Designing a minibinder against a bacterial DUF2848 domain-containing protein

Target, a bacterial DUF2848 domain-containing protein: MKGVGIVKFKVLAKSGEEKIIDFVPKHIINAGYTGRDQAAVQAHIDELKEEGIPAPDKTPVYFVKFIDKITQSGGFEVLDETDHSGEAEFALFFDKDEIYVGVGSDHTDRKLETVDIPKAKQIYPNTISKELWKLSDVIDHWDDITLRSWIKVDGERKLFQEAKLTAMLDAADLVERAKKLLCDPNDTEGLVLYSGTVASLFKADYSPYFETELEDPILGRRLGNVYEMTCKSSWYKGN

Starting minibinder: GPYEFIRSEAQFEATIEELATYKEFLASALEEVAEKGTATELDRAIIRFLVRQIANLERLIADYEARQ

Computed backbone of the complex, before any changes:
Amino acid sequence: MKGVGIVKFKVLAKSGEEKIIDFVPKHIINAGYTGRDQAAVQAHIDELKEEGIPAPDKTPVYFVKFIDKITQSGGFEVLDETDHSGEAEFALFFDKDEIYVGVGSDHTDRKLETVDIPKAKQIYPNTISKELWKLSDVIDHWDDITLRSWIKVDGERKLFQEAKLTAMLDAADLVERAKKLLCDPNDTEGLVLYSGTVASLFKADYSPYFETELEDPILGRRLGNVYEMTCKSSWYKGN
Amino acid sequence: GPYEFIRSEAQFEATIEELATYKEFLASALEEVAEKGTATELDRAIIRFLVRQIANLERLIADYEARQ
Repeated sequence: MKGVGIVKFKVLAKSGEEKIIDFVPKHIINAGYTGRDQAAVQAHIDELKEEGIPAPDKTPVYFVKFIDKITQSGGFEVLDETDHSGEAEFALFFDKDEIYVGVGSDHTDRKLETVDIPKAKQIYPNTISKELWKLSDVIDHWDDITLRSWIKVDGERKLFQEAKLTAMLDAADLVERAKKLLCDPNDTEGLVLYSGTVASLFKADYSPYFETELEDPILGRRLGNVYEMTCKSSWYKGN
Repeated sequence: GPYEFIRSEAQFEATIEELATYKEFLASALEEVAEKGTATELDRAIIRFLVRQIANLERLIADYEARQ
């Protein structure tokens, strides 16, 4: 009875062919600490631990999201204007004989993460583009691709994140790492993997708007995702 | 690997671990292709990536060892 969990995509092949797919997520994983230089990431983690600051034992880290925590709806509700933000990420969608690439956001509540990260990851959905690329079409020039995001500050759209994908583990690397997470490494169909994010260009307050983009300059094309937040504090003063 | 060359013992140790990991990934990818009897375009792209990473990591390690 419940027709949920199906995500409809348009796959844009480099040939110009377009194909509609219905993707059924079976597992969603958000990766973190996915910087390309993993030794530098680990050294930073070790320093945090020496200072008594909580940090993971190993990197990258991988957090499960429930399968209903993915959306193309263009928005969702938030409780207030504090300590949460989008994080631009590429996402990998594992099909039988192909892996698809999308762009979206791991909307993150920084306050809840200080309490319990696995549970904090469930409060907001991941967002995702309506279009995908084939990984096989882009893997050879992966490091030429740019990930961007924008927020609105005082009603004006401002660039918030911008980095080439050289900043993170590439998609082929993440594919092999994801297989090692599984009890059966060949049981990948229906897996969704969010890549981790890149540094922001500035520290921002709340924005009711978040936009993400992957730009492929070799094939001359982009993927995009936009969402808006409705803040419940605008109608409810609480207890 | 992210390095142009290895600059520290910590980077060297990380590179050794990464090399072992990529060799394991390559062996698994090749075994999967052998079991299916075919290689998809994606299979070939991933294997190509792993071979390239292994070669680069081996070069970095050899260069560092030569400096010791």

Every structure and outcome here is a computed prediction, not a laboratory measurement.

In the first trial, P2A and I46F together likely make the binder much tighter than the starting design. In binder helix 2, I46 lies against target E176, whereas F46 reaches target L135, A172 and V175, a nonpolar patch suited to an aromatic ring. In the binder's opening loop, P2 only grazes target R36, while A2 rests against both R36 and D37. Neither substitution can be credited alone. Both carry forward into the reference, the best design so far, on which each new trial is built.

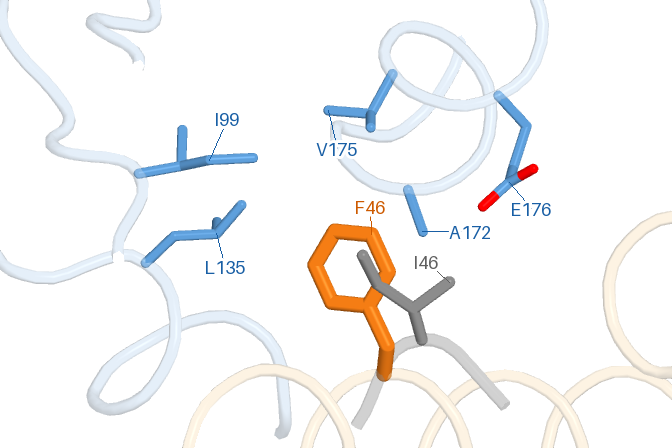
I46F, with the old side chain gray, the new one orange, and target I99, L135, A172, V175 and E176 blue. Only one of the repeated predictions is pictured each time, with dashes for its possible hydrogen bonds; the text follows the consensus of the predictions, so the two can differ.

The F12Y variant is predicted to bind about as well as the reference. Neither ring at this helix 1 position makes lasting contact with the target, so the added hydroxyl apparently has no partner there. F12 stays.

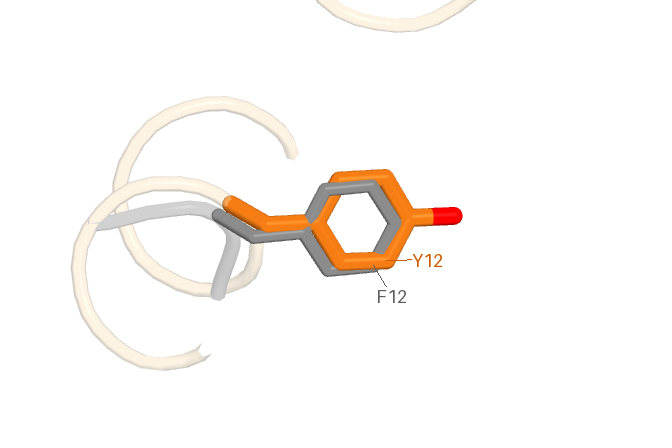
F12Y, with no target residue near enough to draw.

For Y3K, predicted binding worsens sharply. Binder Y3, in the opening loop, lies against target D37 and hydrogen bonds to it, while K3 finds no stable partner. Binder A2 also loses target R36 and D37, suggesting that the tyrosine anchors the loop. A new salt bridge from binder E18 to target R177 does not compensate, and Y3 is kept.

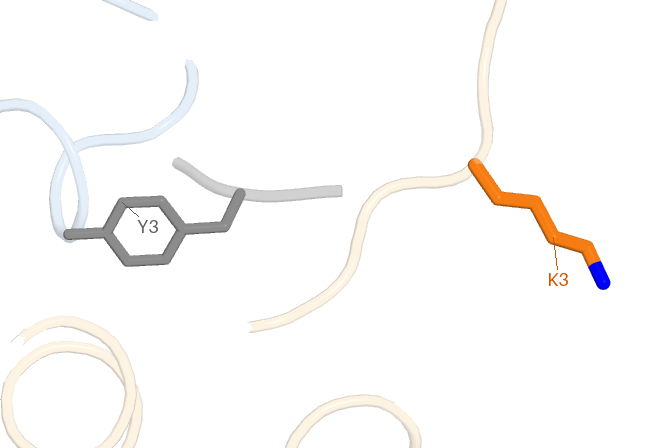
Y3K, with the old binder laid onto the new pose and no target residue near enough to draw.

E32K likely makes the binder far looser than the reference. E32, in helix 1, forms a salt bridge with target K179; K32 holds no consistent contact. The binder shifts position, and its A2 and Y3 no longer rest against target D37. Repulsion between the two lysines is a plausible cause. E32 is retained.

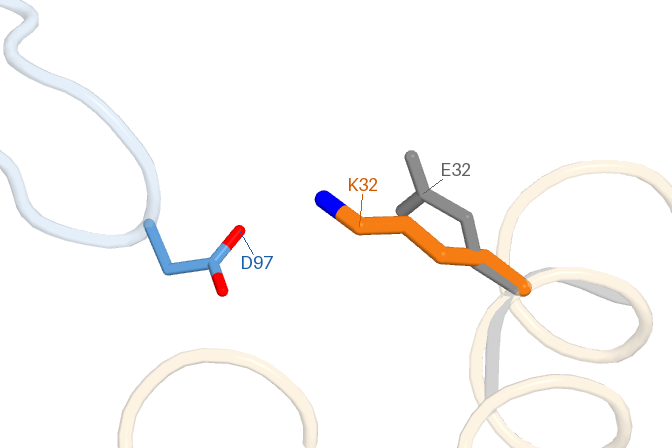
E32K and target D97, with the old binder laid onto the new pose.

The variant with E32H and F46M is modelled as roughly equivalent to the reference. Binder H32 trades the salt bridge with target K179 for packing and a hydrogen bond with target N186. That bridge thus seems replaceable, hinting that lysine's positive charge is the problem at position 32. Binder M46, still nonpolar, keeps target A172 and V175 but loses L135. The two effects could offset each other, and neither substitution is adopted.

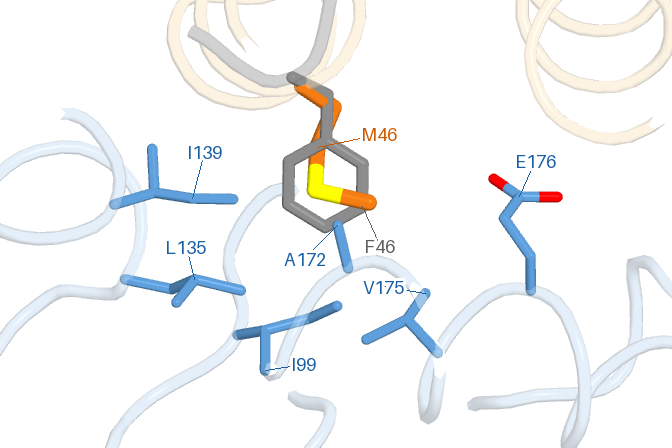
F46M among target I99, L135, I139, A172, V175 and E176.

With A2L, binding is expected to worsen. Leucine touches target R36 and D37 as alanine does, but neighbouring binder Y3 loses its packing against D37. The larger, greasy side chain may disturb how the loop sits on this charged surface. A2 stays.

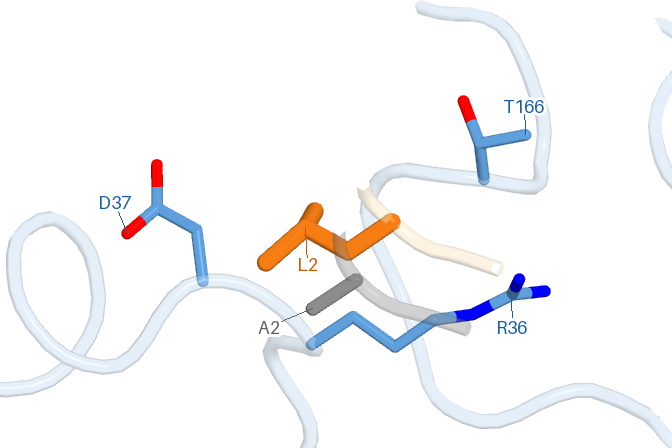
A2L beside target R36, D37 and T166.

L42R likely loosens binding greatly. L42, in binder helix 2, nestles among target E98, I99, L135 and S136, while R42 touches only E98. Despite the acidic residues nearby, a long, charged side chain seems ill suited to a site lined by I99 and L135. The reference keeps L42.

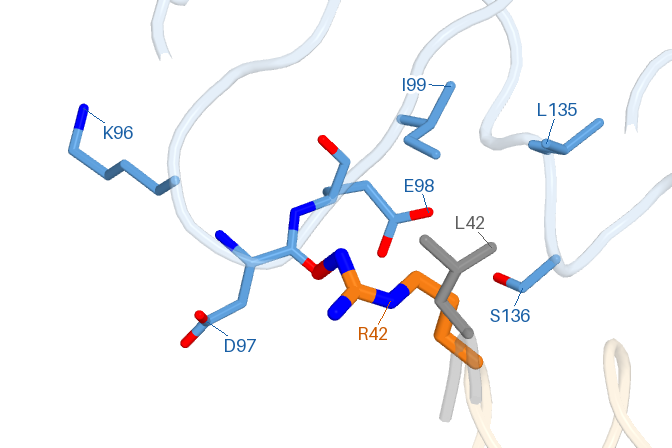
L42R with target K96, D97, E98, I99, L135 and S136.

The variant carrying L42H and R52L is a predicted match for the reference. Of leucine's partners, binder H42 retains only target I99, which arginine loses; a compact, mostly neutral ring may fit this site more easily. Farther along helix 2, R52L gives up a salt bridge and a backbone hydrogen bond with target D140. Binder S28 gains a hydrogen bond to target E176, but the contacts do not fully explain why the losses are tolerated. Neither substitution carries forward.

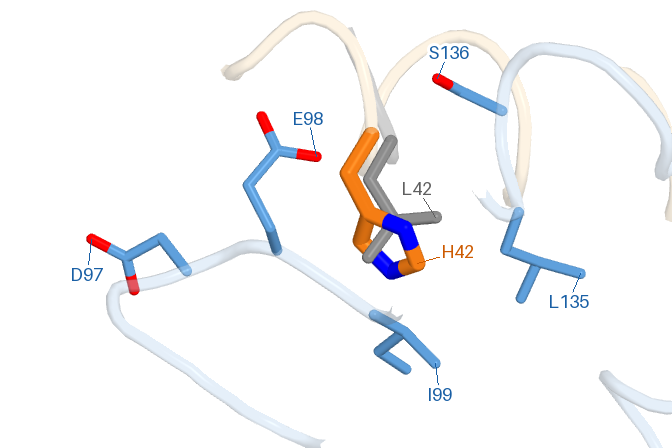
L42H with target D97, E98, I99, L135 and S136.

For S28K, computed binding holds about level. Serine and lysine at this helix 1 position both merely brush target E176, and no salt bridge forms despite the opposite charges of lysine and glutamate. S28 remains.

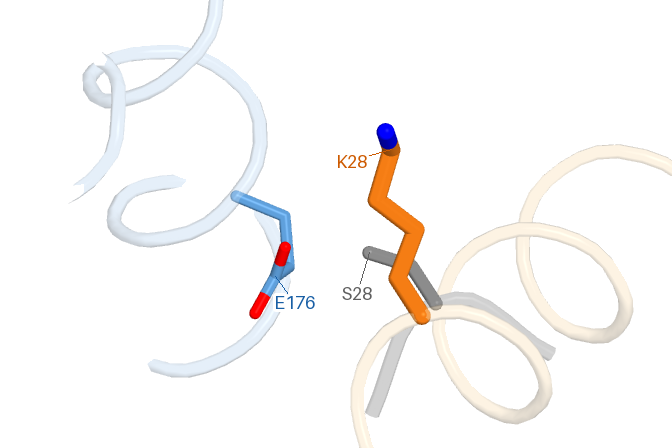
S28K near target E176.

F25L with R48H likely leaves the binder neither tighter nor looser. In helix 1, L25 covers target D173 and E176 as F25 does, so a ring appears unnecessary there. In helix 2, H48 replaces arginine's salt bridge to target D140 with a hydrogen bond. Elsewhere, binder E24 loses its salt bridge to target K180, while binder E18 gains one to target R36. The reference is unchanged.

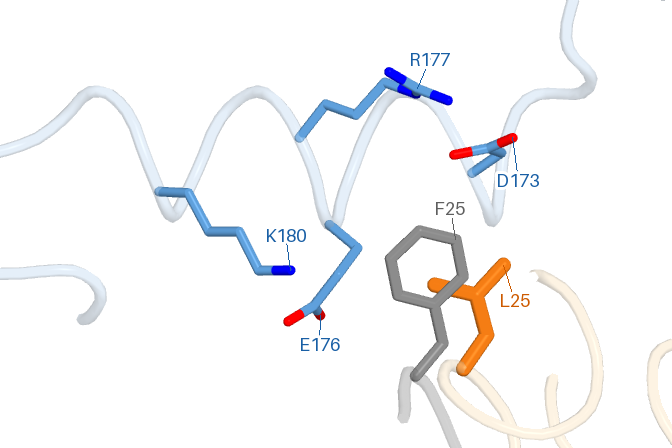
F25L against target D173, E176, R177 and K180.

The F25K variant is predicted to be a weaker binder than the reference. K25 still lies against target D173 and E176 and adds a salt bridge to D173, while binder E24 loses target K180. That loss also occurs in the leucine variant, so it is not a sufficient explanation. A positive charge near target R177 and K180 may be less welcome than a nonpolar group. F25 is kept.

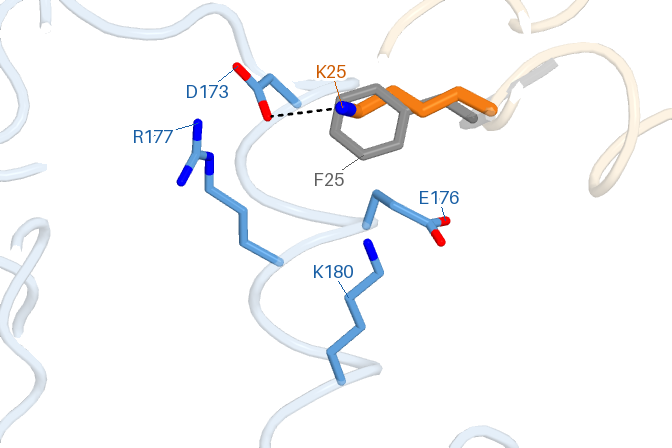
F25K against target D173, E176, R177 and K180.

With F49K, modelled binding worsens greatly. F49, in binder helix 2, spans target I139, D170 and A172, whereas K49 makes only a salt bridge to D170. Binder R52 also loses its hydrogen bond to the backbone of target D140. An ion pair apparently cannot replace the ring's packing, and F49 stays.

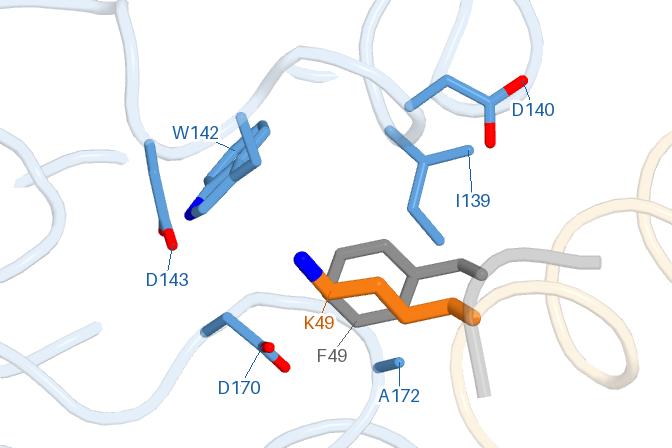
F49K with target I139, D140, W142, D143, D170 and A172.

T40K likely makes little difference to binding. Both side chains at this binder loop position lean on target D97, and the added charge yields no salt bridge. T40 is retained.

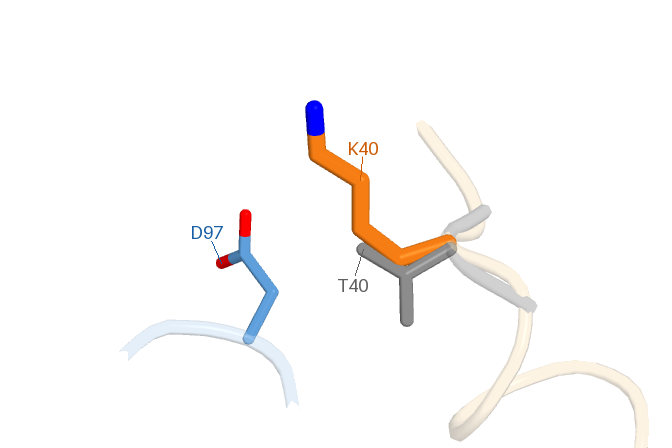
T40K beside target D97.

The L50F variant is a stronger predicted binder than the reference. L50, in helix 2, scarcely reaches target A172, while F50 settles against both A172 and E176, probably filling space that leucine leaves open. Contacts also rearrange nearby: binder Y22 moves its hydrogen bond from target D170 to D173, and binder F25 exchanges target D173 for K180. L50F joins the reference.

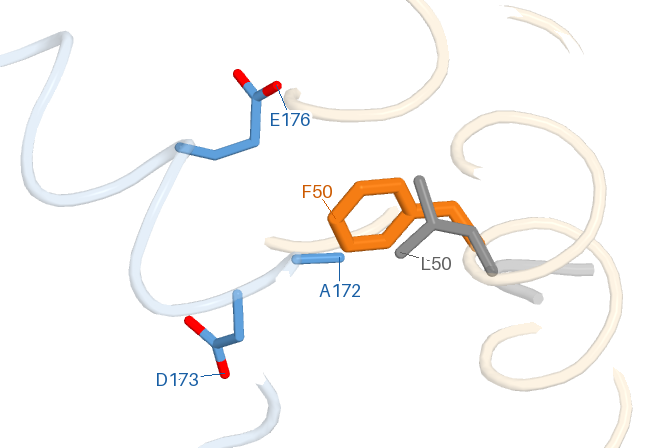
L50F with target A172, D173 and E176.

For A45G combined with F49H, predicted binding holds near that of the new reference. In binder helix 2, A45 sits against target S136, whereas G45 only skims target I139. Binder H49 loses phenylalanine's contact with I139 but stays against target D170 and A172 and hydrogen bonds to D170. Unlike lysine, a flat ring may preserve enough packing, although histidine is not tested alone. Neither substitution is adopted.

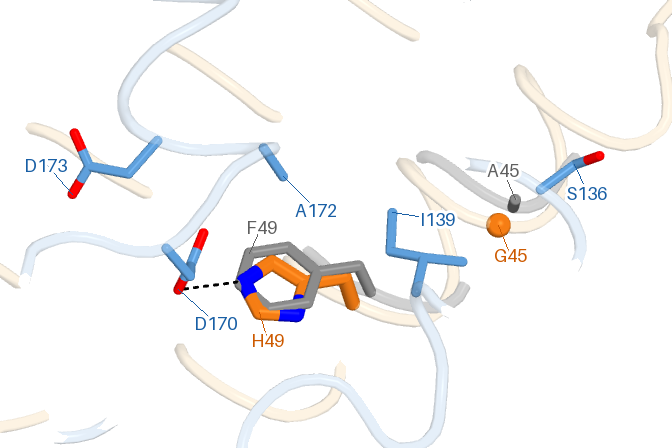
F49H and A45G with target S136, I139, D170, A172 and D173.

The best design overall carries P2A, I46F and L50F. It is predicted to bind far better than the start, and its interface is modelled with confidence.

Final sequence: GAYEFIRSEAQFEATIEELATYKEFLASALEEVAEKGTATELDRAFIRFFVRQIANLERLIADYEARQ

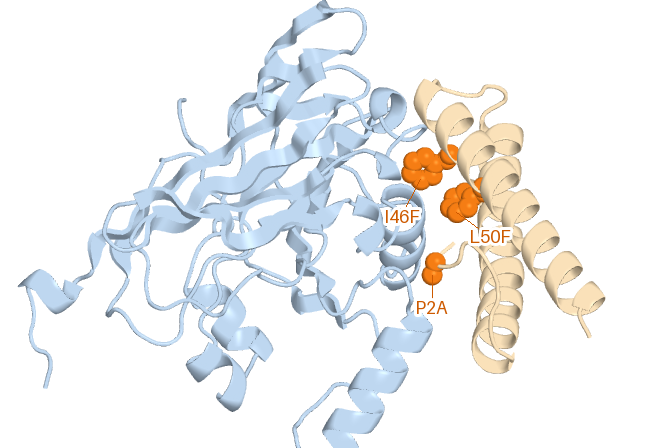
The final complex, with the target pale blue, the binder pale orange and the side chains that differ from the start as orange spheres.

The predictions favor a binder whose helix 2 lays large nonpolar side chains on target I99, L135, I139, A172 and V175. Binder L42, F46, F49 and F50 fill this role, with F50 the only gain isolated to one substitution. Methionine at 46 and histidine at 42 or 49 are tolerated in paired substitutions. In helix 1, position 25 suits a nonpolar residue, and the opening loop does best with a small residue at 2 and tyrosine at 3 against target D37.

Around this core, binder E24 and E32 pair with target K180 and K179, and binder R48 and R52 with target D140, although each bridge is lost in some variant with similar predicted binding. The predictions disfavor leucine at binder position 2, lysine at 3, 25, 32 or 49, and arginine at 42, and they show no benefit from lysine at 28 or 40. Although this target surface has many acidic residues, they favor close nonpolar packing over added positive charge.